The target is a sporulation protein from Clostridia, and the sequence used here may be a single domain of it. Its binding site is a set of strands and adjoining loops, with a mix of aromatic, aliphatic and charged side chains.

Target sequence: MLGAAIVTVTGRGEAVISNYKGILEYEDSFIRVQTKTCRIRITGVRLAIDYYTNEEMKITGSIDTIEYEN

Starting sequence of the 82-residue minibinder: PRYDAEARAFDSILSGFPPASQAKGRVLRDRLVAEADAASAAGEVPRVRGELTLTKRSGRPIRIRVETNPRRPGEYLVRRIQ

This is the structural model for those sequences.
């Protein structure tokens, strides 16, 4: 029980990720997020991190995929 | 101090940028942490803020604001502003 990442998706325009460890890649068409147990790759267009704190981050844009990687 | 430990969210976004942008971000981070630690050592609630333009690997710029999080003392809030 080491804290799972929580991804909350609102439509295709917004995703809020909690319990992340870091951001590995940040581009207009993809964002890769490190969590404790996996990596999350978000693809789309006009992607941006609207804000983030130690607790959560908010990604906006047009989201095409959200994929879990190792 | 708690503020230097809580700078991790800001530091973690820097790893997604090219080295030049990472270096700029680290200079800002170090300044804000030192200012917040000094305020805390003086018994004050830190109210620290800085802005920075970073360049993505694609060459596109973003401008961010980094400030102490009023809802969670000891934490930074990083917000995209351009």
């Amino acid at each position: 029980m080491l804290g799972a990442a929580i991804v909350t998706v609102t439509g295709r325009g917004e995703a809020v990720i909690s319990n992340y460890k870091g951001i590995l890649e940040y581009e207009d068409s993809f964002i890769r997020v490190q969590t404790k147990t996996c990596r999350i790759r978000i693809t789309g267009v006009r992607l941006a991190i609207d804000y983030y704190t130690n607790e959560e981050m908010k990604i906006t844009g047009s989201i095409d995929t959200i994929e879990y990687e190792n | 101090p708690r503020y230097d430990a809580e700078a991790r969210a800001f530091d973690s976004i820097l790893s997604g940028f090219p080295p030049a942008s990472q270096a700029k971000g680290r200079v800002l981070r170090d300044r804000l942490v030192a200012e917040a630690d000094a305020a805390s050592a003086a018994g004050e609630v830190p109210r620290v803020r800085g802005e920075l333009t970073l360049t993505k690997r694609s060459g596109r710029p973003i401008r961010i604001r980094v400030e102490t999080n009023p809802r969670r003392p000891g934490e930074y809030l990083v917000r995209r502003i351009q």

Nothing here has been assayed; all structures and effects on binding are computed predictions. Each mutant is made from the current lead and compared with it, beginning with the starting design. All mutations are in the binder.

R80Y changes a residue in the binder's third strand, where Arg80 rests against target Ala48 and shares a backbone hydrogen bond with target Asp50. The predicted binding verdict on R80Y: worsened. The mutant cannot be placed reliably on the target, so its contacts offer no explanation. Arg80 stays.

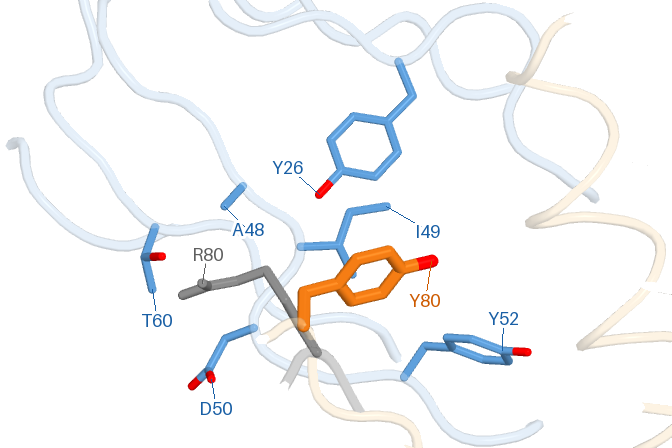
R80Y with target Tyr26, Ala48, Asp50 and Tyr52; in close-ups the old side chain is gray, the new one orange and the target's residues blue. Each close-up shows one of several predicted models, with close polar atoms joined by dashes; the text counts only contacts that most of the models share.

I13F lies in the binder's first helix, where Ile13 sits against target Ile23, Tyr26 and Tyr52. The I13F variant gains a great deal of predicted affinity and becomes the current lead. Phe13 keeps both tyrosine contacts and reaches target Ile49 in place of Ile23. Nearby, binder Ser12 gains a hydrogen bond to target Tyr52, and binder Gly16 a backbone bond to target Tyr26. The larger ring probably fills this hydrophobic patch better and helps seat the helix.

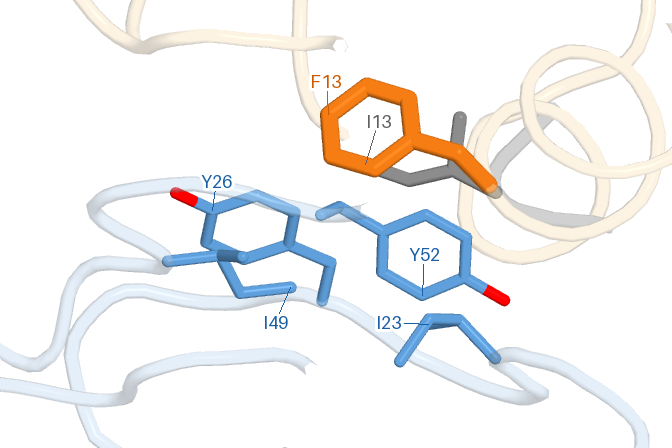
I13F among target Ile23, Tyr26, Ile49 and Tyr52.

K56R alters the binder's first strand, where Lys56 lies along target Tyr26 and Glu27 and forms a salt bridge with Asp28. Basically, K56R leaves modelled binding where it was. Arg56 keeps the salt bridge but loses the packing, and the bond from binder Gly16 to target Tyr26 also goes. Either positive side chain seems adequate, and the current lead keeps lysine.

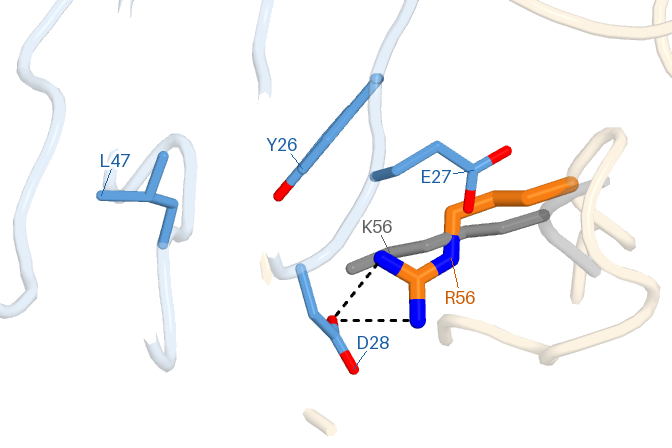
K56R beside target Tyr26, Glu27, Asp28 and Leu47.

R60K makes the reverse swap in the binder's second strand, where Arg60 also pairs with target Asp28. The R60K variant is expected to bind the target about the same. Lys60 forms the same salt bridge, which fits so conservative a change. It is not carried forward.

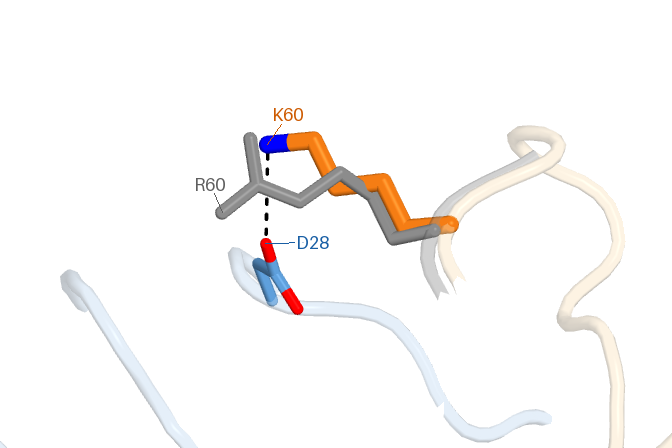
R60K next to target Asp28.

S58K falls in a binder loop, where Ser58 hydrogen-bonds to target Glu27 through both backbone and side chain. With S58K applied, binding is predicted to be maintained. Only the backbone bond survives, but binder Arg57 gains a salt bridge with target Glu27, and binder Arg60 a backbone bond to target Asp28. The gains may offset the loss. Ser58 stays.

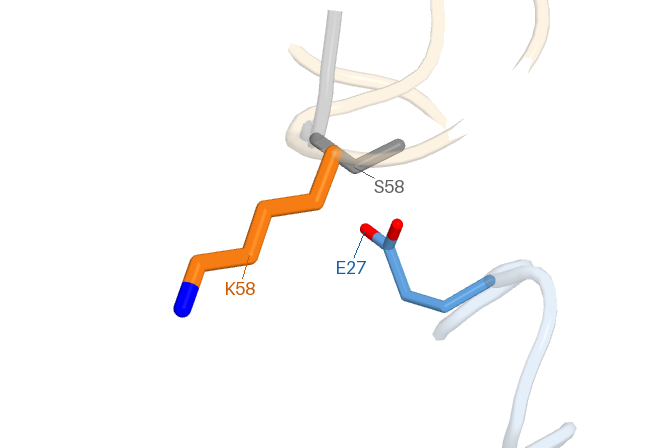
S58K next to target Glu27.

S12V returns to the first helix, where binder Ser12 makes a backbone hydrogen bond with target Ile23 and a side-chain one with Tyr52. The computed binding verdict on S12V: greatly worsened. Val12 presses against target Tyr20, Gly22 and Tyr52 and makes neither bond, while binder Ala9 and Gly16 lose contacts too. A branched, nonpolar side chain probably keeps the two backbones from meeting closely. The mutation is dropped.

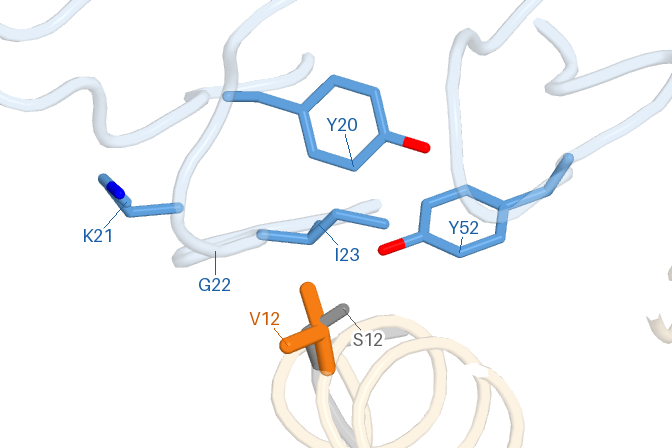
S12V among target Tyr20, Gly22, Ile23 and Tyr52.

I62K puts a charge in the second strand, where binder Ile62 leans on target Tyr26. The I62K variant loses predicted affinity and is set aside. Lys62 only grazes target Tyr26 and Ala48, suggesting that a flexible, charged side chain is a poor substitute for nonpolar cover on that ring.

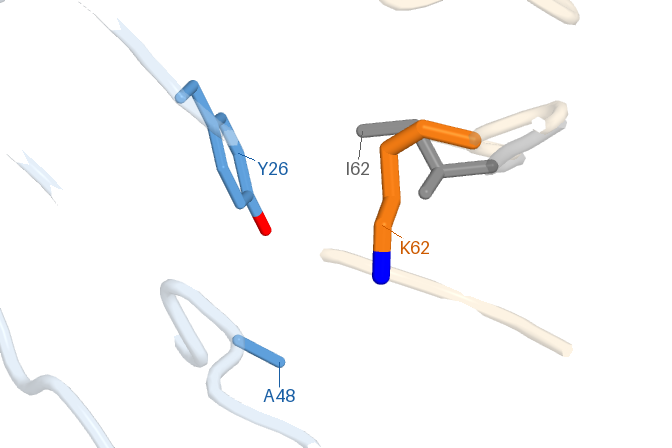
I62K with target Tyr26 and Ala48.

G16A adds a methyl group in the first helix, where binder Gly16 makes backbone hydrogen bonds with target Ile23 and Tyr26. In effect, G16A pushes modelled binding neither up nor down. Ala16 trades those bonds for packing against target Ile23 and Glu25, and binder Phe13 picks up contact with Ile23 as well. The new packing may compensate. Gly16 stays.

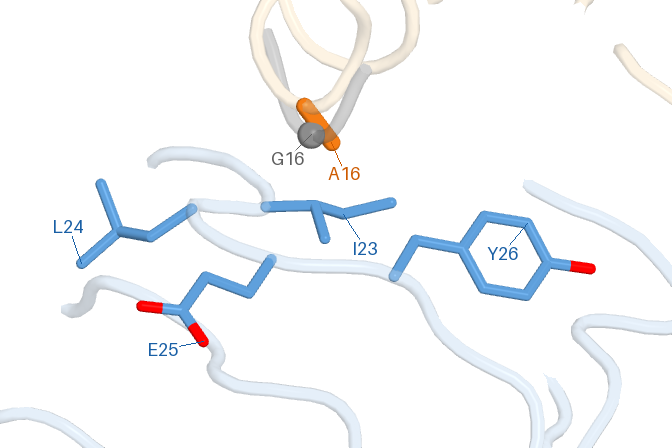
G16A alongside target Ile23, Leu24, Glu25 and Tyr26.

S15F replaces the neighbouring binder residue, Ser15, which hydrogen-bonds to the backbone of target Ile23. As for the S15F variant, it is predicted to bind about as well as the current lead. Phe15 gives up the bond and rests on target Leu24, so the serine hydroxyl appears dispensable. The mutation is not kept.

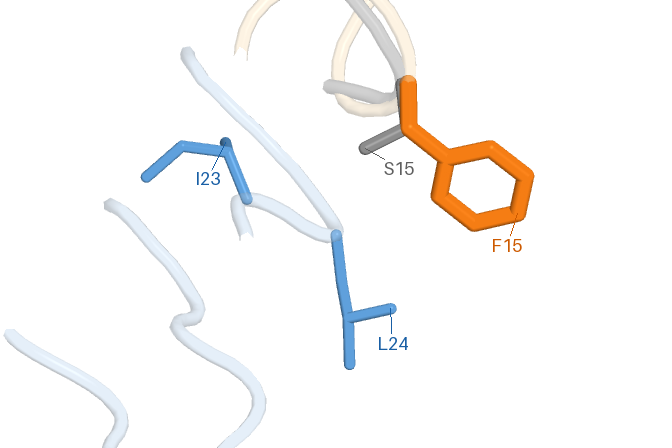
S15F with target Ile23 and Leu24.

F13R exchanges the binder ring that contacts target Tyr26, Ile49 and Tyr52 for a long, positive side chain. With F13R applied, predicted binding is sharply reduced. Arg13 still touches Tyr52 but leaves Tyr26 and Ile49, hydrogen-bonding instead to target Tyr20 and the backbones of Lys21 and Asn54. Binder Ser12 also loses its backbone bond to target Ile23. The new polar contacts apparently cannot replace a filled hydrophobic patch, and Phe13 stays.

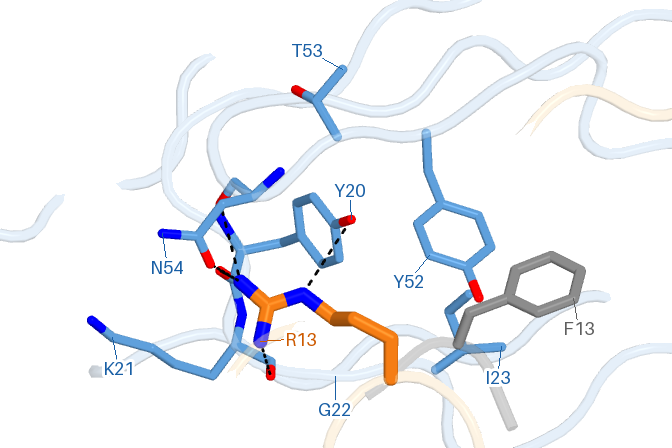
F13R among target Tyr20, Lys21, Tyr52 and Asn54.

R57A trims a binder loop residue whose backbone hydrogen-bonds to target Glu27. The predicted binding verdict on R57A: steady. Ala57 makes the same bond, so the arginine side chain probably adds little. The current lead is unchanged.

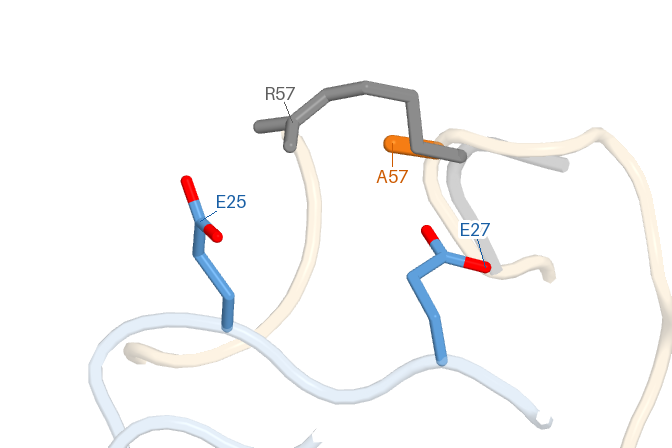
R57A with target Glu25 and Glu27.

E6A shortens Glu6 in the binder's first helix, which hydrogen-bonds to target Asn54. The E6A variant gains affinity in the prediction and becomes the current lead, carrying I13F with it. Ala6 hardly reaches Asn54. Binder Val78 regains packing on target Tyr52, while binder Ala9 loses contacts with target Thr53 and Asn54. Removing an acid near target Glu55 might help, but the contacts do not clearly explain the gain.

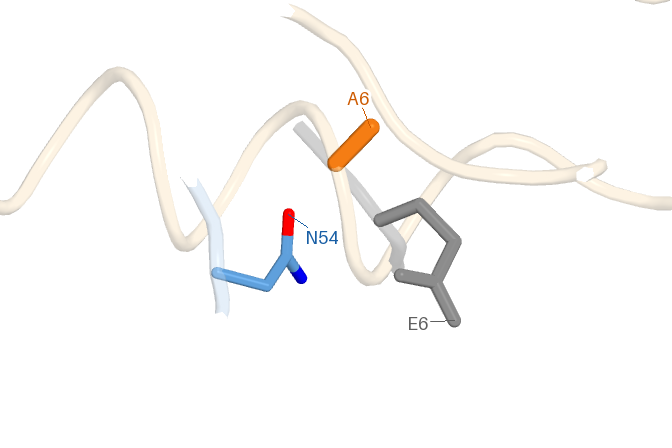
E6A next to target Asn54.

E75Q neutralises a binder loop residue that touches target Asn54 and sits near the like charge of Glu55. Basically, E75Q makes no real difference to computed binding. Gln75 keeps the Asn54 contact and hydrogen-bonds to Glu55. Water may already screen the repulsion, leaving little to gain. Glu75 stays.

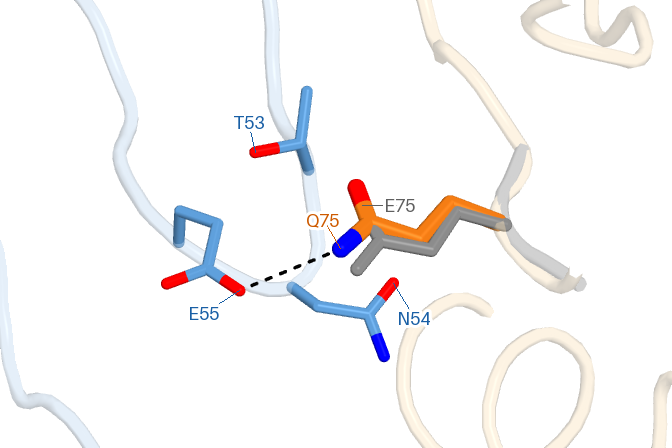
E75Q beside target Thr53, Asn54 and Glu55.

S12D places an acid at binder Ser12, which bonds to target Ile23 by its backbone and to Tyr52 by its side chain. The S12D variant is expected to bind the target about the same, and is not kept. Asp12 loses the Tyr52 bond, touches target Lys21 and preserves the backbone bond. Set against valine, this suggests that the backbone contact matters more than the hydroxyl.

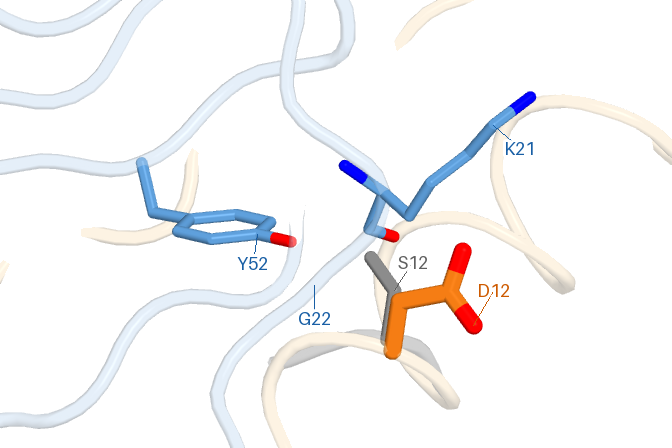
S12D with target Lys21, Gly22 and Tyr52.

S15A removes the hydroxyl that links binder Ser15 to the backbone of target Ile23. With S15A applied, modelled binding is maintained. Ala15 just brushes target Ile23 and Leu24, and binder Leu77 gains contact with target Tyr51. The hydrogen bond again looks optional, though the current lead retains serine.

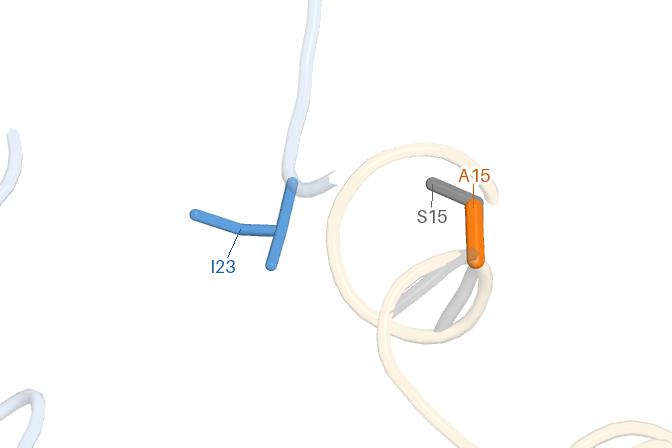
S15A next to target Ile23.

Y76F takes the hydroxyl off Tyr76 in the binder's third strand, a residue in only marginal contact with target Tyr52, Thr53 and Asn54. The predicted binding verdict on Y76F: improved, and it joins I13F and E6A in the current lead. Phe76 is just as peripheral, and the one new contact is a hydrogen bond from the backbone of binder Ala5 to target Asn54. The effect may be indirect, perhaps through how the binder's helix settles on its own strands.

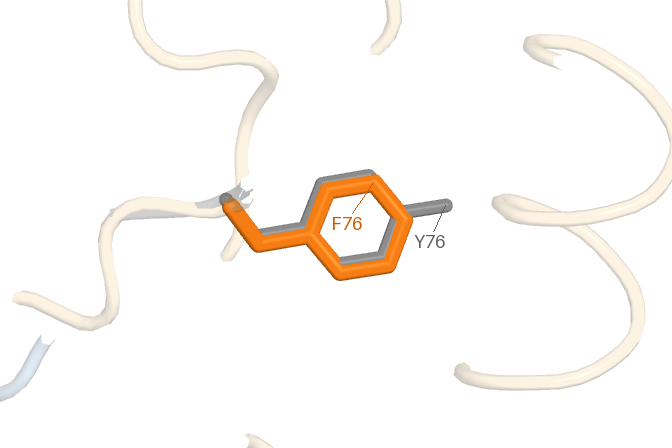
Y76F, with no target residue close enough to be drawn.

S15Y puts a phenol ring at binder Ser15, the partner of the target's Ile23 backbone. The S15Y variant keeps its predicted affinity and is not carried forward. Tyr15 makes only glancing contact with target Ile23 and Leu24. With small and large side chains faring alike, this position probably contributes little.

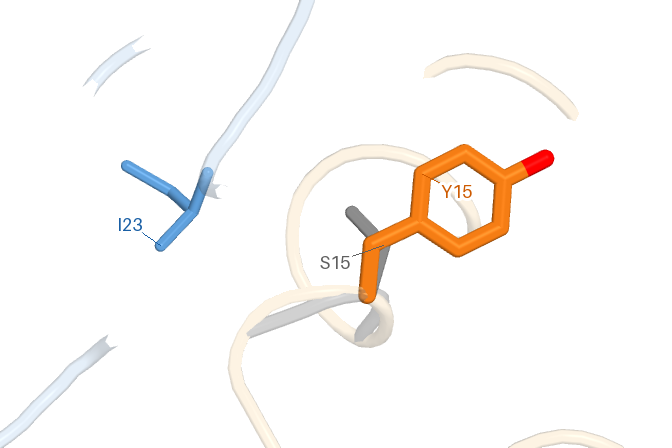
S15Y next to target Ile23.

R79K changes a third-strand binder residue that scarcely meets target Asp50 and Tyr51. In effect, R79K leaves computed binding level. Lys79 forms a salt bridge with Asp50, but the cost of shedding water and fixing a flexible side chain may cancel the benefit. Arg79 stays.

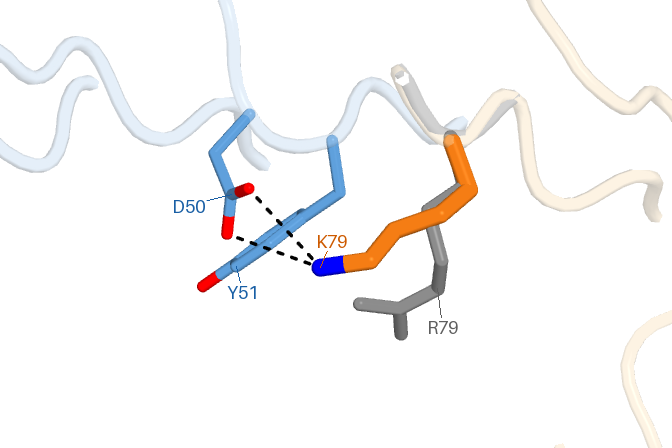
R79K with target Asp50 and Tyr51.

R60P puts proline in place of binder Arg60, which forms a salt bridge with target Asp28. The R60P variant is predicted to bind the target about the same. Pro60 is almost out of reach of Asp28, and binder Lys56 and Arg57 lose contacts with target Glu27. This polar edge seems to tolerate losses, perhaps because Lys56 still pairs with Asp28. The mutation is not kept.

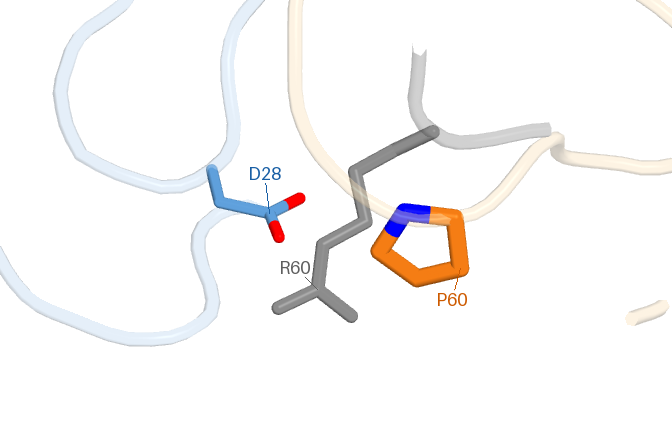
R60P next to target Asp28.

The best design overall carries E6A, I13F and Y76F. It is predicted to bind far better than the start, with a confidently modelled interface.

Final sequence: PRYDAAARAFDSFLSGFPPASQAKGRVLRDRLVAEADAASAAGEVPRVRGELTLTKRSGRPIRIRVETNPRRPGEFLVRRIQ

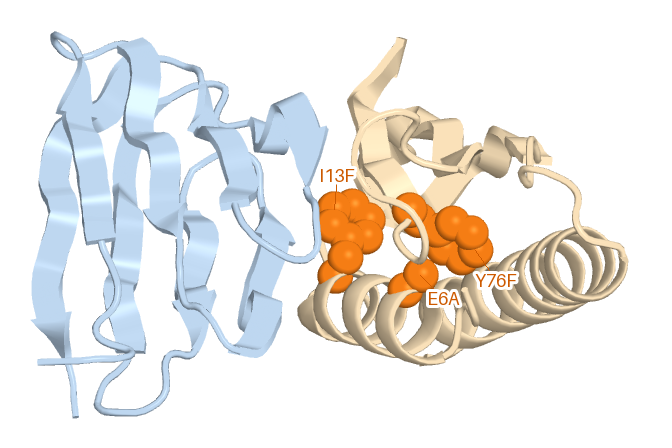
The whole final complex, with the target pale blue, the binder pale orange and the side chains that differ from the start as orange spheres.

The predictions favor, above all, a binder that covers the hydrophobic patch of target Tyr26, Ile49 and Tyr52. Binder position 13 does best with phenylalanine among the residues tried, and position 62 prefers nonpolar isoleucine to lysine. Backbone hydrogen bonds frame this patch, joining binder Ser12, Val78 and Arg80 to target Ile23, Tyr52 and Asp50 respectively. Position 12 suits a small polar residue, serine or aspartate, that preserves its backbone bond. At the margin, alanine is favored at binder position 6 and phenylalanine at 76, although neither makes much direct contact.

The predictions argue against a positive charge at binder positions 13 and 62, valine at 12 and tyrosine at 80. Binder positions 15, 16, 56, 57, 58, 60, 75 and 79 each tolerate the single mutations tried, and extra polar contacts with target Glu27, Asp50 or Glu55 bring no clear predicted gain. The favored binder puts nonpolar packing and close backbone contact first, with more freedom around the charged rim.